The target is an ATP-binding protein from Leptospira, possibly just one domain of it.

Target sequence: MRDSDESMLVKHHGGSYVMFLPTDLTSIKELRSALRNSLTENRFSAKDISQIELAADEALTNSISANVKVSSDETIICRWLIRDHKFTLWIMDYGSGLKTEKLEAMPADTKPSNLKDYISYIQKHQEKKCEILPCRGSQIPHRNIGKGLQIIQSLMDSFRIMYHCGEGKISTNPDAKNIKGSIIELGFDASKHPA

Starting nanobody, numbered sequentially along the chain: EVQLVESGGGLVQAGGSLRLSCAASGSTFSSLLTRWYRQAPGKQRELVASIFVNGRTKYVDSVKGRFTISRDNAENTLYLQMNSLKPEDTAVYYCWDFRDGEGFQFYWGQGTQVTVSS

Modelled complex:
Amino acid sequence: MRDSDESMLVKHHGGSYVMFLPTDLTSIKELRSALRNSLTENRFSAKDISQIELAADEALTNSISANVKVSSDETIICRWLIRDHKFTLWIMDYGSGLKTEKLEAMPADTKPSNLKDYISYIQKHQEKKCEILPCRGSQIPHRNIGKGLQIIQSLMDSFRIMYHCGEGKISTNPDAKNIKGSIIELGFDASKHPA
Amino acid sequence: EVQLVESGGGLVQAGGSLRLSCAASGSTFSSLLTRWYRQAPGKQRELVASIFVNGRTKYVDSVKGRFTISRDNAENTLYLQMNSLKPEDTAVYYCWDFRDGEGFQFYWGQGTQVTVSS
Repeated sequence: MRDSDESMLVKHHGGSYVMFLPTDLTSIKELRSALRNSLTENRFSAKDISQIELAADEALTNSISANVKVSSDETIICRWLIRDHKFTLWIMDYGSGLKTEKLEAMPADTKPSNLKDYISYIQKHQEKKCEILPCRGSQIPHRNIGKGLQIIQSLMDSFRIMYHCGEGKISTNPDAKNIKGSIIELGFDASKHPA
Repeated sequence: EVQLVESGGGLVQAGGSLRLSCAASGSTFSSLLTRWYRQAPGKQRELVASIFVNGRTKYVDSVKGRFTISRDNAENTLYLQMNSLKPEDTAVYYCWDFRDGEGFQFYWGQGTQVTVSS
């Protein structure tokens, strides 16, 4: 039986943050709270914060699921940077990598333009899949929406998946040799989203 | 560029001890999380021990009570004290270091062989 892990936030000068998160569903609300606090301190609008939180929730859920699928409980490493109304988040996991080449794009006529439309889209297109994920040291069912990566793409200004490999290499090629996990990158430029 | 150099591996009889070292060079940034991994023949690389910037440590169950990870910040060196070694501990041991800075700055050592004879 493994010891319970705790999250740890490291705040740096200049709007840089690192957070260490256990492979556990409680990490989702821990990251959300830390993001909300830092974005509020940097005067992001409530609308922008909500969209960033939702995208981050989906990204971290994917990273937790990826670790679980390969039986990894390695610490998930999050870093984010807030500078000049721009937000960038990186999430590093140790799963087998995400398979973005199989993602279905959201239809252009259904792309959410606000949180209300996004909730409506999710309710209409919810997939009833369950994954068994760790929560507070136990294993519980977690309903997977099945559209997490498309949601990230629709809410963020940029989205990229990279792979960390042996010997410290980072690649954008999902077929690279010796992949040890993925790094999800999200970008949001508040200047492109006037209130 | 940061370079990590492991040392201290070798051949030892079961029940013996080894102390692995991982020396970092070429960096002005502080370590935030440092780990030892190991990879036995025919097996996946596995996490053995971690030490965070705040001094908290974690261990895989199979080494708890036998292995101790530590860090000397003044010497920029990570250690793994391995006691009560078993043949199952035979592996190449790698250090891994995640450092402060922009983006993700992490580094792997090249590994050191530990062989435990019965």

The structures and binding effects described here are inferred by computation, and none has been observed in an experiment.

Adding two swaps to the binder, phenylalanine 52 to threonine in CDR2 and aspartate 100 to asparagine in CDR3, should make binding much weaker. In the starting design, Phe52 rests against the target's Met8 and Phe20, while Asp100 touches and hydrogen-bonds to the target's His12. The variant has no reliable modelled pose, so there are no new contacts to compare. Losing an aromatic ring or a negative charge could each matter, and this pair cannot separate them.

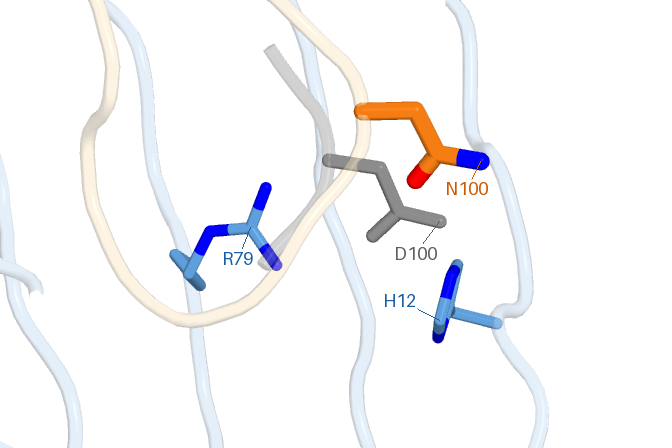
Aspartate 100 to asparagine, with the old side chain in gray, the new one in orange and the target's His12 and Arg79 in blue. Each close-up shows one of several predicted models, with close polar atoms joined by dashes; only those that persist from model to model count as bonds in the text.

The leucine 32 to tryptophan form of the binder is predicted to grip the target less tightly. In CDR1, Leu32 sits on the target's Val18 and Phe20, a hydrophobic patch on a strand. Trp32 keeps Val18 and reaches the target's Val10 and His12, but leaves Phe20. In this setting, that seems to be a poor trade.

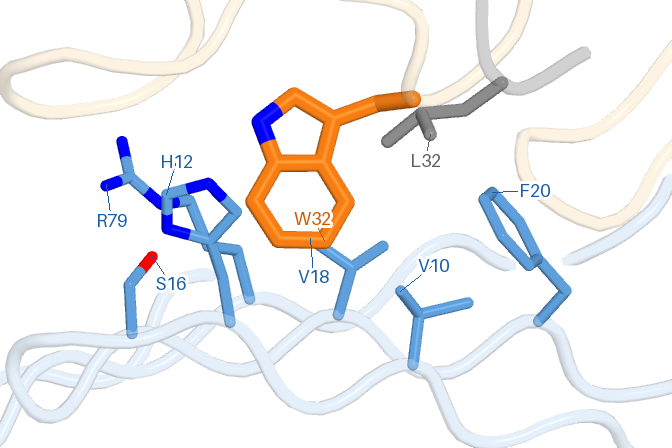
Leucine 32 to tryptophan, beside target residues including Val10, His12, Val18 and Phe20.

Grafting leucine 32 to tyrosine onto the working design, still the starting sequence, is expected to loosen its grip considerably. No dependable pose emerges to show what replaces the leucine's contacts with the target's Val18 and Phe20. A hydroxyl may be awkward on that greasy patch, but this is a guess. Size alone is an unlikely cause, since the larger tryptophan fares less badly.

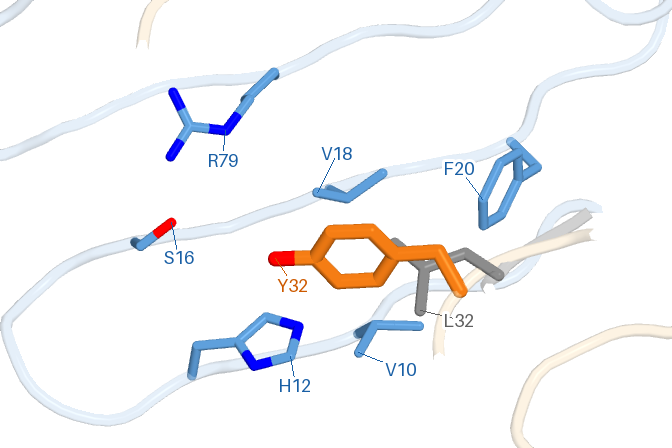
Leucine 32 to tyrosine, with the target's Val18, Phe20 and neighbouring residues.

For the CDR3 variant phenylalanine 98 to tyrosine, predicted affinity is lower than for the working design. Phe98 lies across the target's Val18, Phe20 and Ile77. Tyr98 keeps Phe20 and Ile77 and hydrogen-bonds to the target's Arg79, but lets go of Val18. The binder's Trp96 also leaves Ile77, and its Lys64 loses a salt bridge to the target's Asp3. The new polar contact apparently does not pay for the disturbed packing.

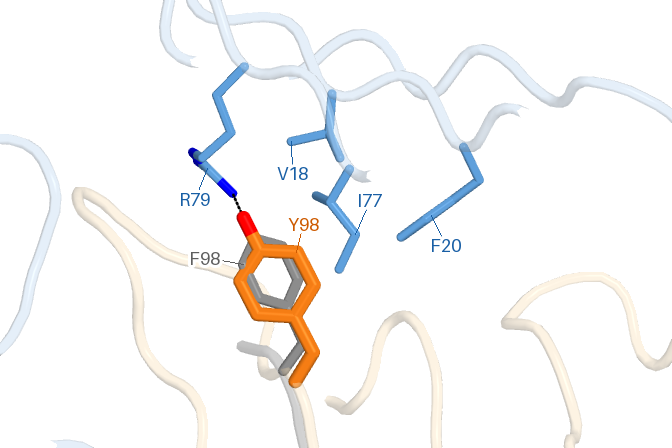
Phenylalanine 98 to tyrosine, among the target's Val18, Phe20, Ile77 and Arg79.

With glycine 101 to proline, also in CDR3, modelled binding goes down. Gly101 hydrogen-bonds through its backbone to the target's Arg79. Pro101 keeps that bond and adds a backbone bond to the target's Ser16. However, the binder's Asp100 next door comes away from the target's His12, and the bridge from binder Lys64 to target Asp3 disappears. Proline's ring restricts the backbone and may hold the loop in a less suitable shape.

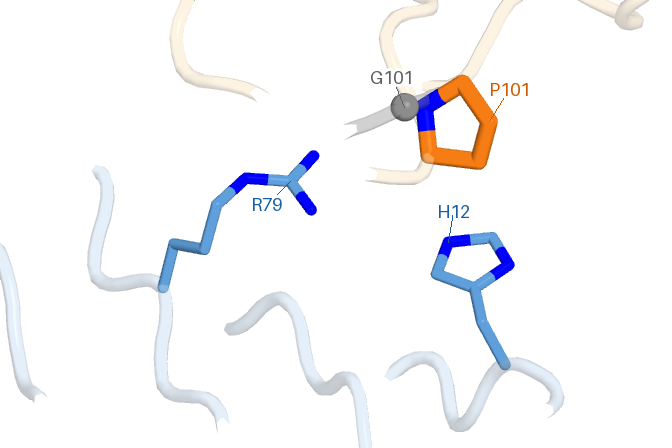
Glycine 101 to proline, near the target's His12 and Arg79.

Against the target, the phenylalanine 98 to isoleucine variant is predicted to perform worse than the working design. Of the target's Val18, Phe20 and Ile77, the new side chain reaches only Ile77. The binder also loses Arg35's hydrogen bond to the backbone of target Thr75 and Leu47's contact with target Glu74. Being hydrophobic is seemingly not enough here, and a short, branched side chain cannot span the patch as a flat ring does.

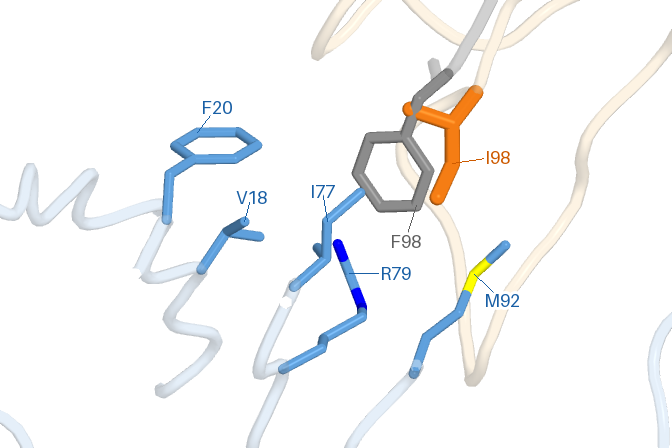
Phenylalanine 98 to isoleucine, with the target's Val18, Phe20, Ile77, Arg79 and Met92.

Adding glycine 101 to serine should make binding tighter. Ser101 makes the same backbone hydrogen bond to the target's Arg79 as glycine. Elsewhere, the binder's Arg35, Phe106 and Trp108 lose contacts with the target's Thr75, Gly168 and Glu167, respectively, so the contacts do not explain the gain. Serine might steady the loop without constraining it as severely as proline. The swap is carried into the working design.

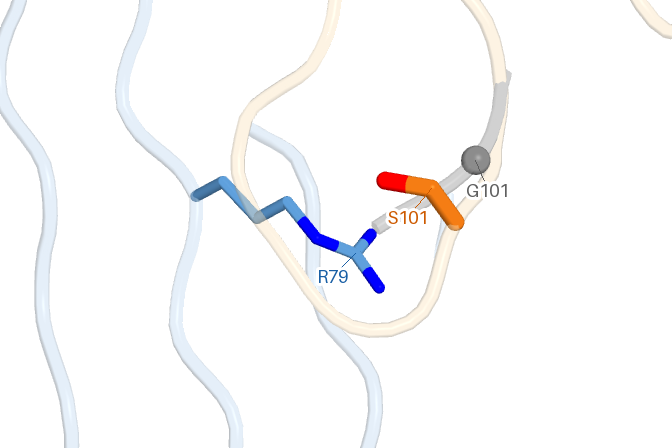
Glycine 101 to serine, next to the target's Arg79.

The form carrying both leucine 32 to tryptophan and threonine 34 to serine in CDR1 is predicted to grip the target more tightly. In the working design, Leu32 now touches only the target's Val18. Trp32 keeps that and also lies against Arg79, whose long side chain can pack with an aromatic ring. Neither threonine nor serine at binder position 34 makes a lasting target contact.

Around the target's Glu74, the binder loses a hydrogen bond from Tyr37 and packing from Leu47. Its Leu33 leaves target Ile77, while its Arg45 picks up target Glu167. Tryptophan alone was unfavourable earlier, but both Ser34 and Ser101 are now present, so the credit cannot be assigned. Both new swaps are kept.

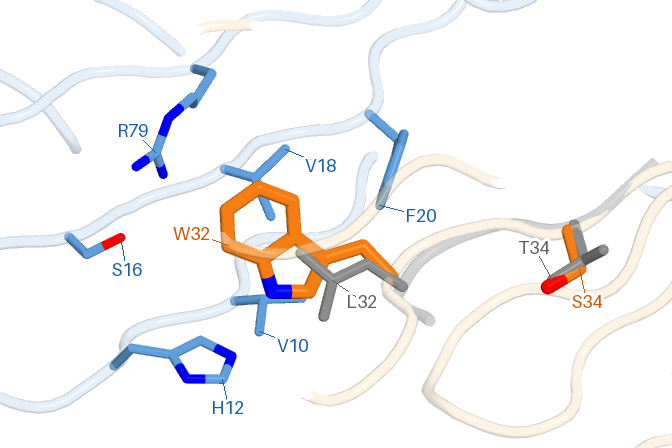
Leucine 32 to tryptophan and threonine 34 to serine, with target residues including Val18, Phe20 and Arg79.

Grafting arginine 35 to lysine onto the working design is expected to improve its grip. Both versions of this CDR1 residue form a salt bridge with the target's Glu74 and a hydrogen bond with its Tyr94. With lysine, the binder's Tyr37 again touches and hydrogen-bonds to Glu74, and its Leu33 returns to target Ile77. Binder Arg45 and Asp100 give up contacts with target Glu167 and Ser16, respectively. Lysine's smaller charged tip may preserve the pairing while leaving its neighbours room to settle. Lys35 joins the working design.

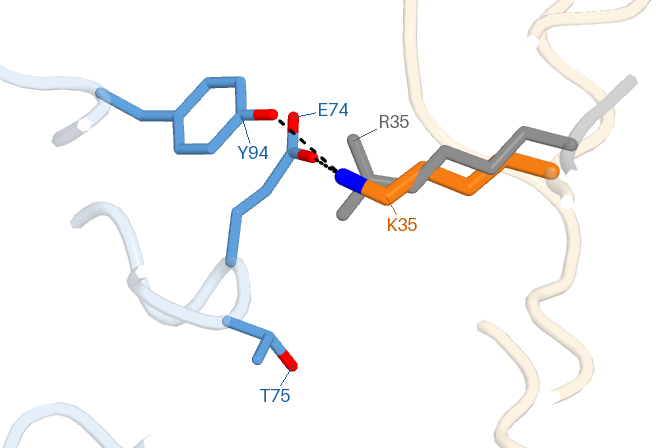
Arginine 35 to lysine, with the target's Glu74, Thr75 and Tyr94.

For the variant combining lysine 35 to serine with glycine 103 to asparagine in CDR3, predicted affinity is far lower. Short, uncharged Ser35 loses the links to the target's Glu74 and Tyr94 and finds no replacement. Asn103 retains glycine's backbone bond to target Arg79, though the binder's Phe106 slips off target Ile183. The missing salt bridge is the obvious suspect, but asparagine could also strain the loop, and neither swap is tested alone.

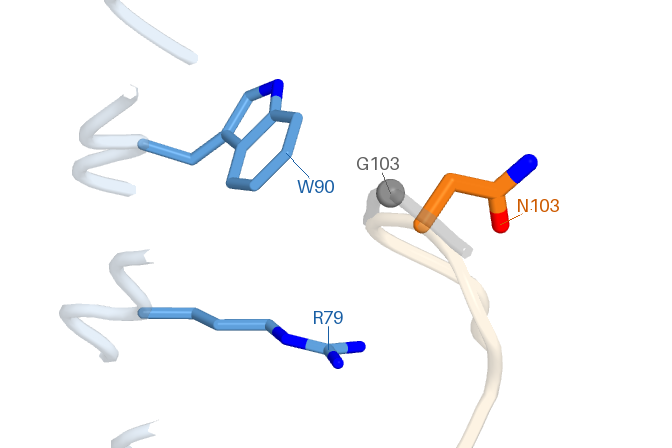
Glycine 103 to asparagine, near the target's Arg79 and Trp90.

When phenylalanine 98 to tyrosine is tried on the updated working design, computed binding drops sharply. Again the ring keeps the target's Phe20 and Ile77 and trades Val18 for a hydrogen bond to Arg79. This time the binder's Asp100 loses its salt bridge to that arginine, so the hydroxyl may be competing for it. Binder Gln44 and Phe106 also part from target Lys180 and Ile170. New packing by the binder's Trp32, Val53 and Trp108 apparently fails to compensate.

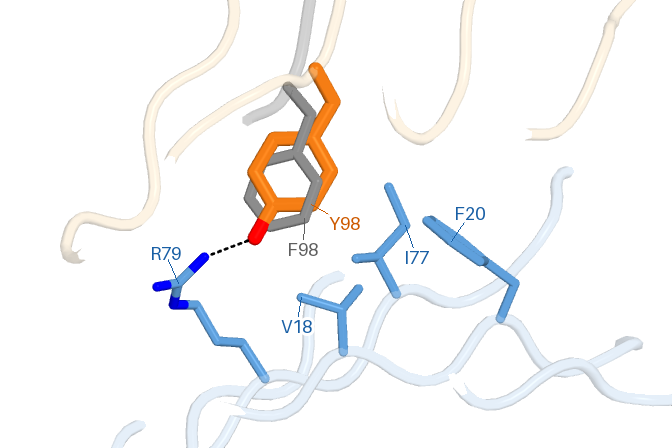
Phenylalanine 98 to tyrosine, shown against the target's Val18, Phe20, Ile77 and Arg79.

Against the target, the CDR2 variant threonine 57 to tyrosine is predicted to perform on par with the working design. Thr57 has no stable contact, whereas Tyr57 touches the target's Met1 and makes a backbone-to-backbone hydrogen bond with its Arg2. The binder's Phe106 meanwhile leaves target Ile183. Chain ends are often mobile, which may make contacts there worth little. Thr57 stays.

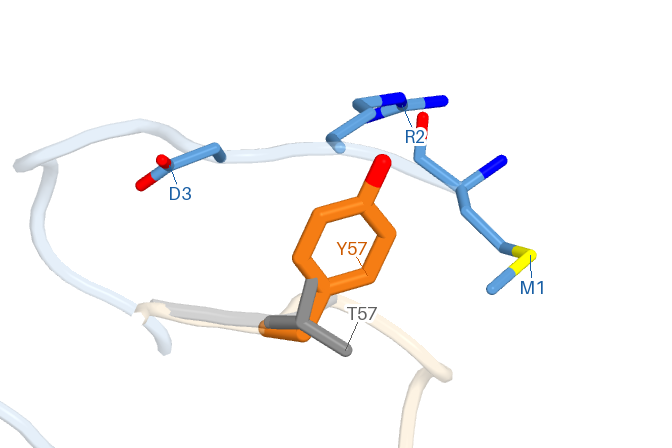
Threonine 57 to tyrosine, beside the target's Met1, Arg2 and Asp3.

Adding tryptophan 32 to leucine together with lysine 58 to isoleucine in CDR2 should make binding about the same. Trp32 currently covers the target's Val18, Phe20 and Arg79, and leucine keeps the hydrophobic pair without Arg79. Ile58 gives up lysine's salt bridge to target Asp5 and hydrogen bond to the Asp73 backbone, resting on target Arg2 instead. That peripheral salt bridge looks dispensable, although the swaps could be offsetting each other. Neither is kept.

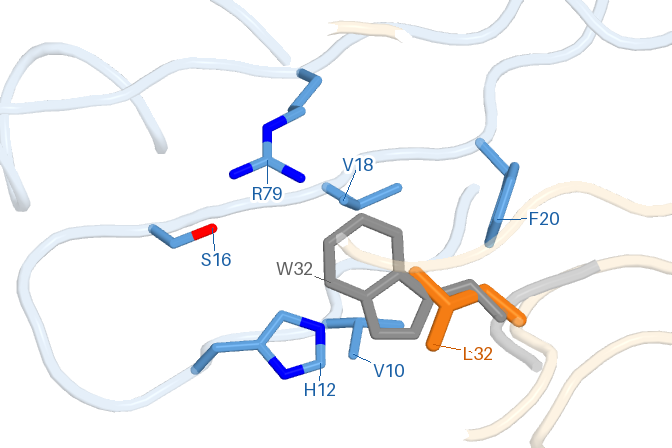
Tryptophan 32 to leucine, with target residues including Val18, Phe20 and Arg79.

The form with phenylalanine 52 to histidine and phenylalanine 98 to leucine is predicted to grip the target far less tightly. In the working design, Phe52 covers the target's Met8, Phe20 and Thr75, and Phe98 covers its Val18, Phe20 and Ile77. The variant cannot be placed on the target with any confidence. Histidine is more polar and leucine lacks a ring, so packing around Phe20 plausibly suffers from both sides, though the share of each swap is unknown.

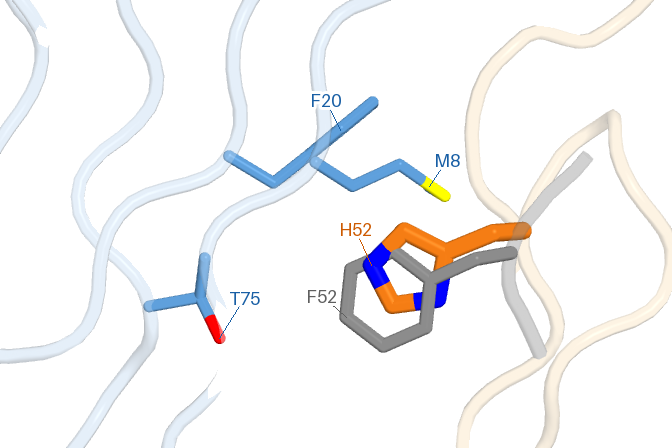
Phenylalanine 52 to histidine, with the target's Met8, Phe20 and Thr75.

Grafting tryptophan 32 to leucine alone onto the working design is expected to leave its grip essentially unchanged. Leu32 holds the target's Val18 and Phe20 and drops Arg79. The binder gains contacts with target Val10 and Lys11, through Val53 and Asp100, and loses some packing on target Met8 and Glu6. Tryptophan is therefore not needed in this setting. That hints that Ser34 helped in the earlier pair, although Lys35 has arrived since. The working design retains Trp32.

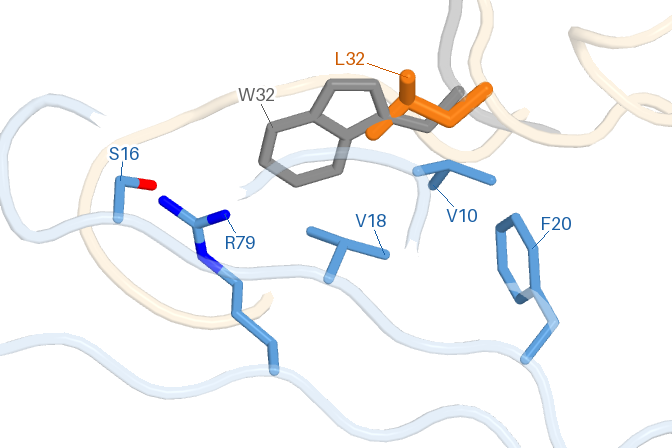
Tryptophan 32 to leucine, beside the target's Val10, Ser16, Val18, Phe20 and Arg79.

For the variant phenylalanine 52 to tryptophan, predicted affinity is similar to the working design's. Trp52 covers the same target residues, Met8, Phe20 and Thr75. Nearby, the binder's Lys58 gains a salt bridge to target Asp73, and its Arg56 stops packing against target Glu6. The site seems to have room for a larger aromatic without rewarding it, and Phe52 stays.

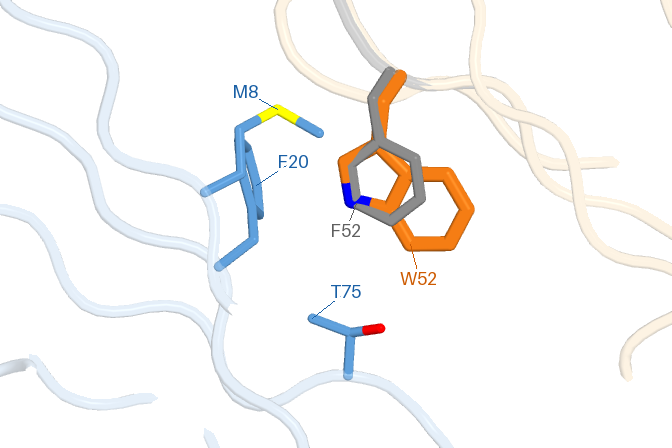
Phenylalanine 52 to tryptophan, against the target's Met8, Phe20 and Thr75.

With tyrosine 59 to arginine in CDR2, modelled binding stays about where it is. Tyr59 only grazes the target's Asp3, and Arg59 makes no persistent contact despite carrying the opposite charge to that aspartate. The binder's Asp61 picks up target Met1. Position 59 probably lies too near the rim to matter much, and the swap is not adopted.

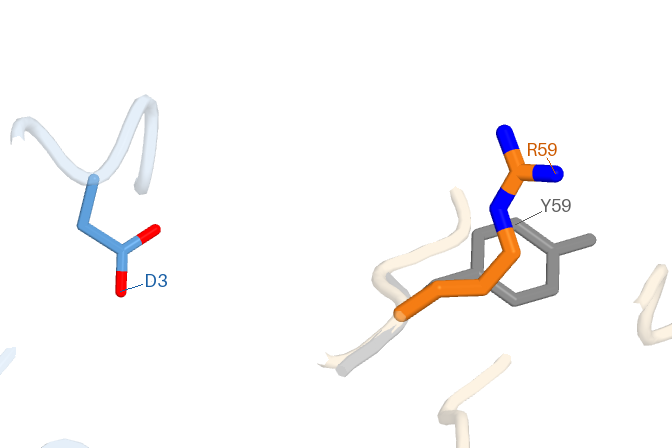
Tyrosine 59 to arginine, near the target's Asp3.

The best design overall carries leucine 32 to tryptophan, threonine 34 to serine, arginine 35 to lysine and glycine 101 to serine. It is predicted to bind far better than the start, with a confidently modelled interface.

Final sequence: EVQLVESGGGLVQAGGSLRLSCAASGSTFSSWLSKWYRQAPGKQRELVASIFVNGRTKYVDSVKGRFTISRDNAENTLYLQMNSLKPEDTAVYYCWDFRDSEGFQFYWGQGTQVTVSS

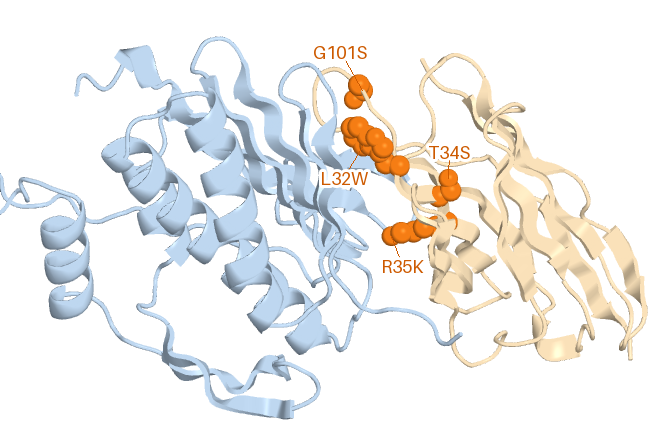
The final complex, with the target in pale blue, the binder in pale orange and the side chains that differ from the start as orange spheres.

The predictions favor a binder that covers the target's hydrophobic strand surface around Met8, Val18, Phe20 and Ile77. Binder position 98 does best with phenylalanine, and both tyrosine and isoleucine are worth avoiding there. Position 52 accepts phenylalanine or tryptophan, while smaller, more polar residues appear only in pairs that fare badly. Position 32 takes leucine or, depending on the surrounding sequence, tryptophan, whereas tyrosine fares poorly in the starting design. The binder's Phe104 and Phe106 extend the hydrophobic cover to the target's Trp90, Met92, Ile170 and Ile183, though neither is tested by a swap.

Beside that surface, the predictions favor a positive charge at binder position 35, preferably lysine, paired with the target's Glu74 and Tyr94 and supported by the binder's Tyr37. They also favor a CDR3 that engages the target's Arg79 through Asp100 and the backbone at 101 and 103, with serine at 101 and not proline. Serine at binder position 34 is worth keeping, though its own contribution is unproven. The swaps tried at binder positions 57 to 59, facing the target's N-terminal end, bring no predicted gain, and new contacts that come at the expense of the central packing are best avoided.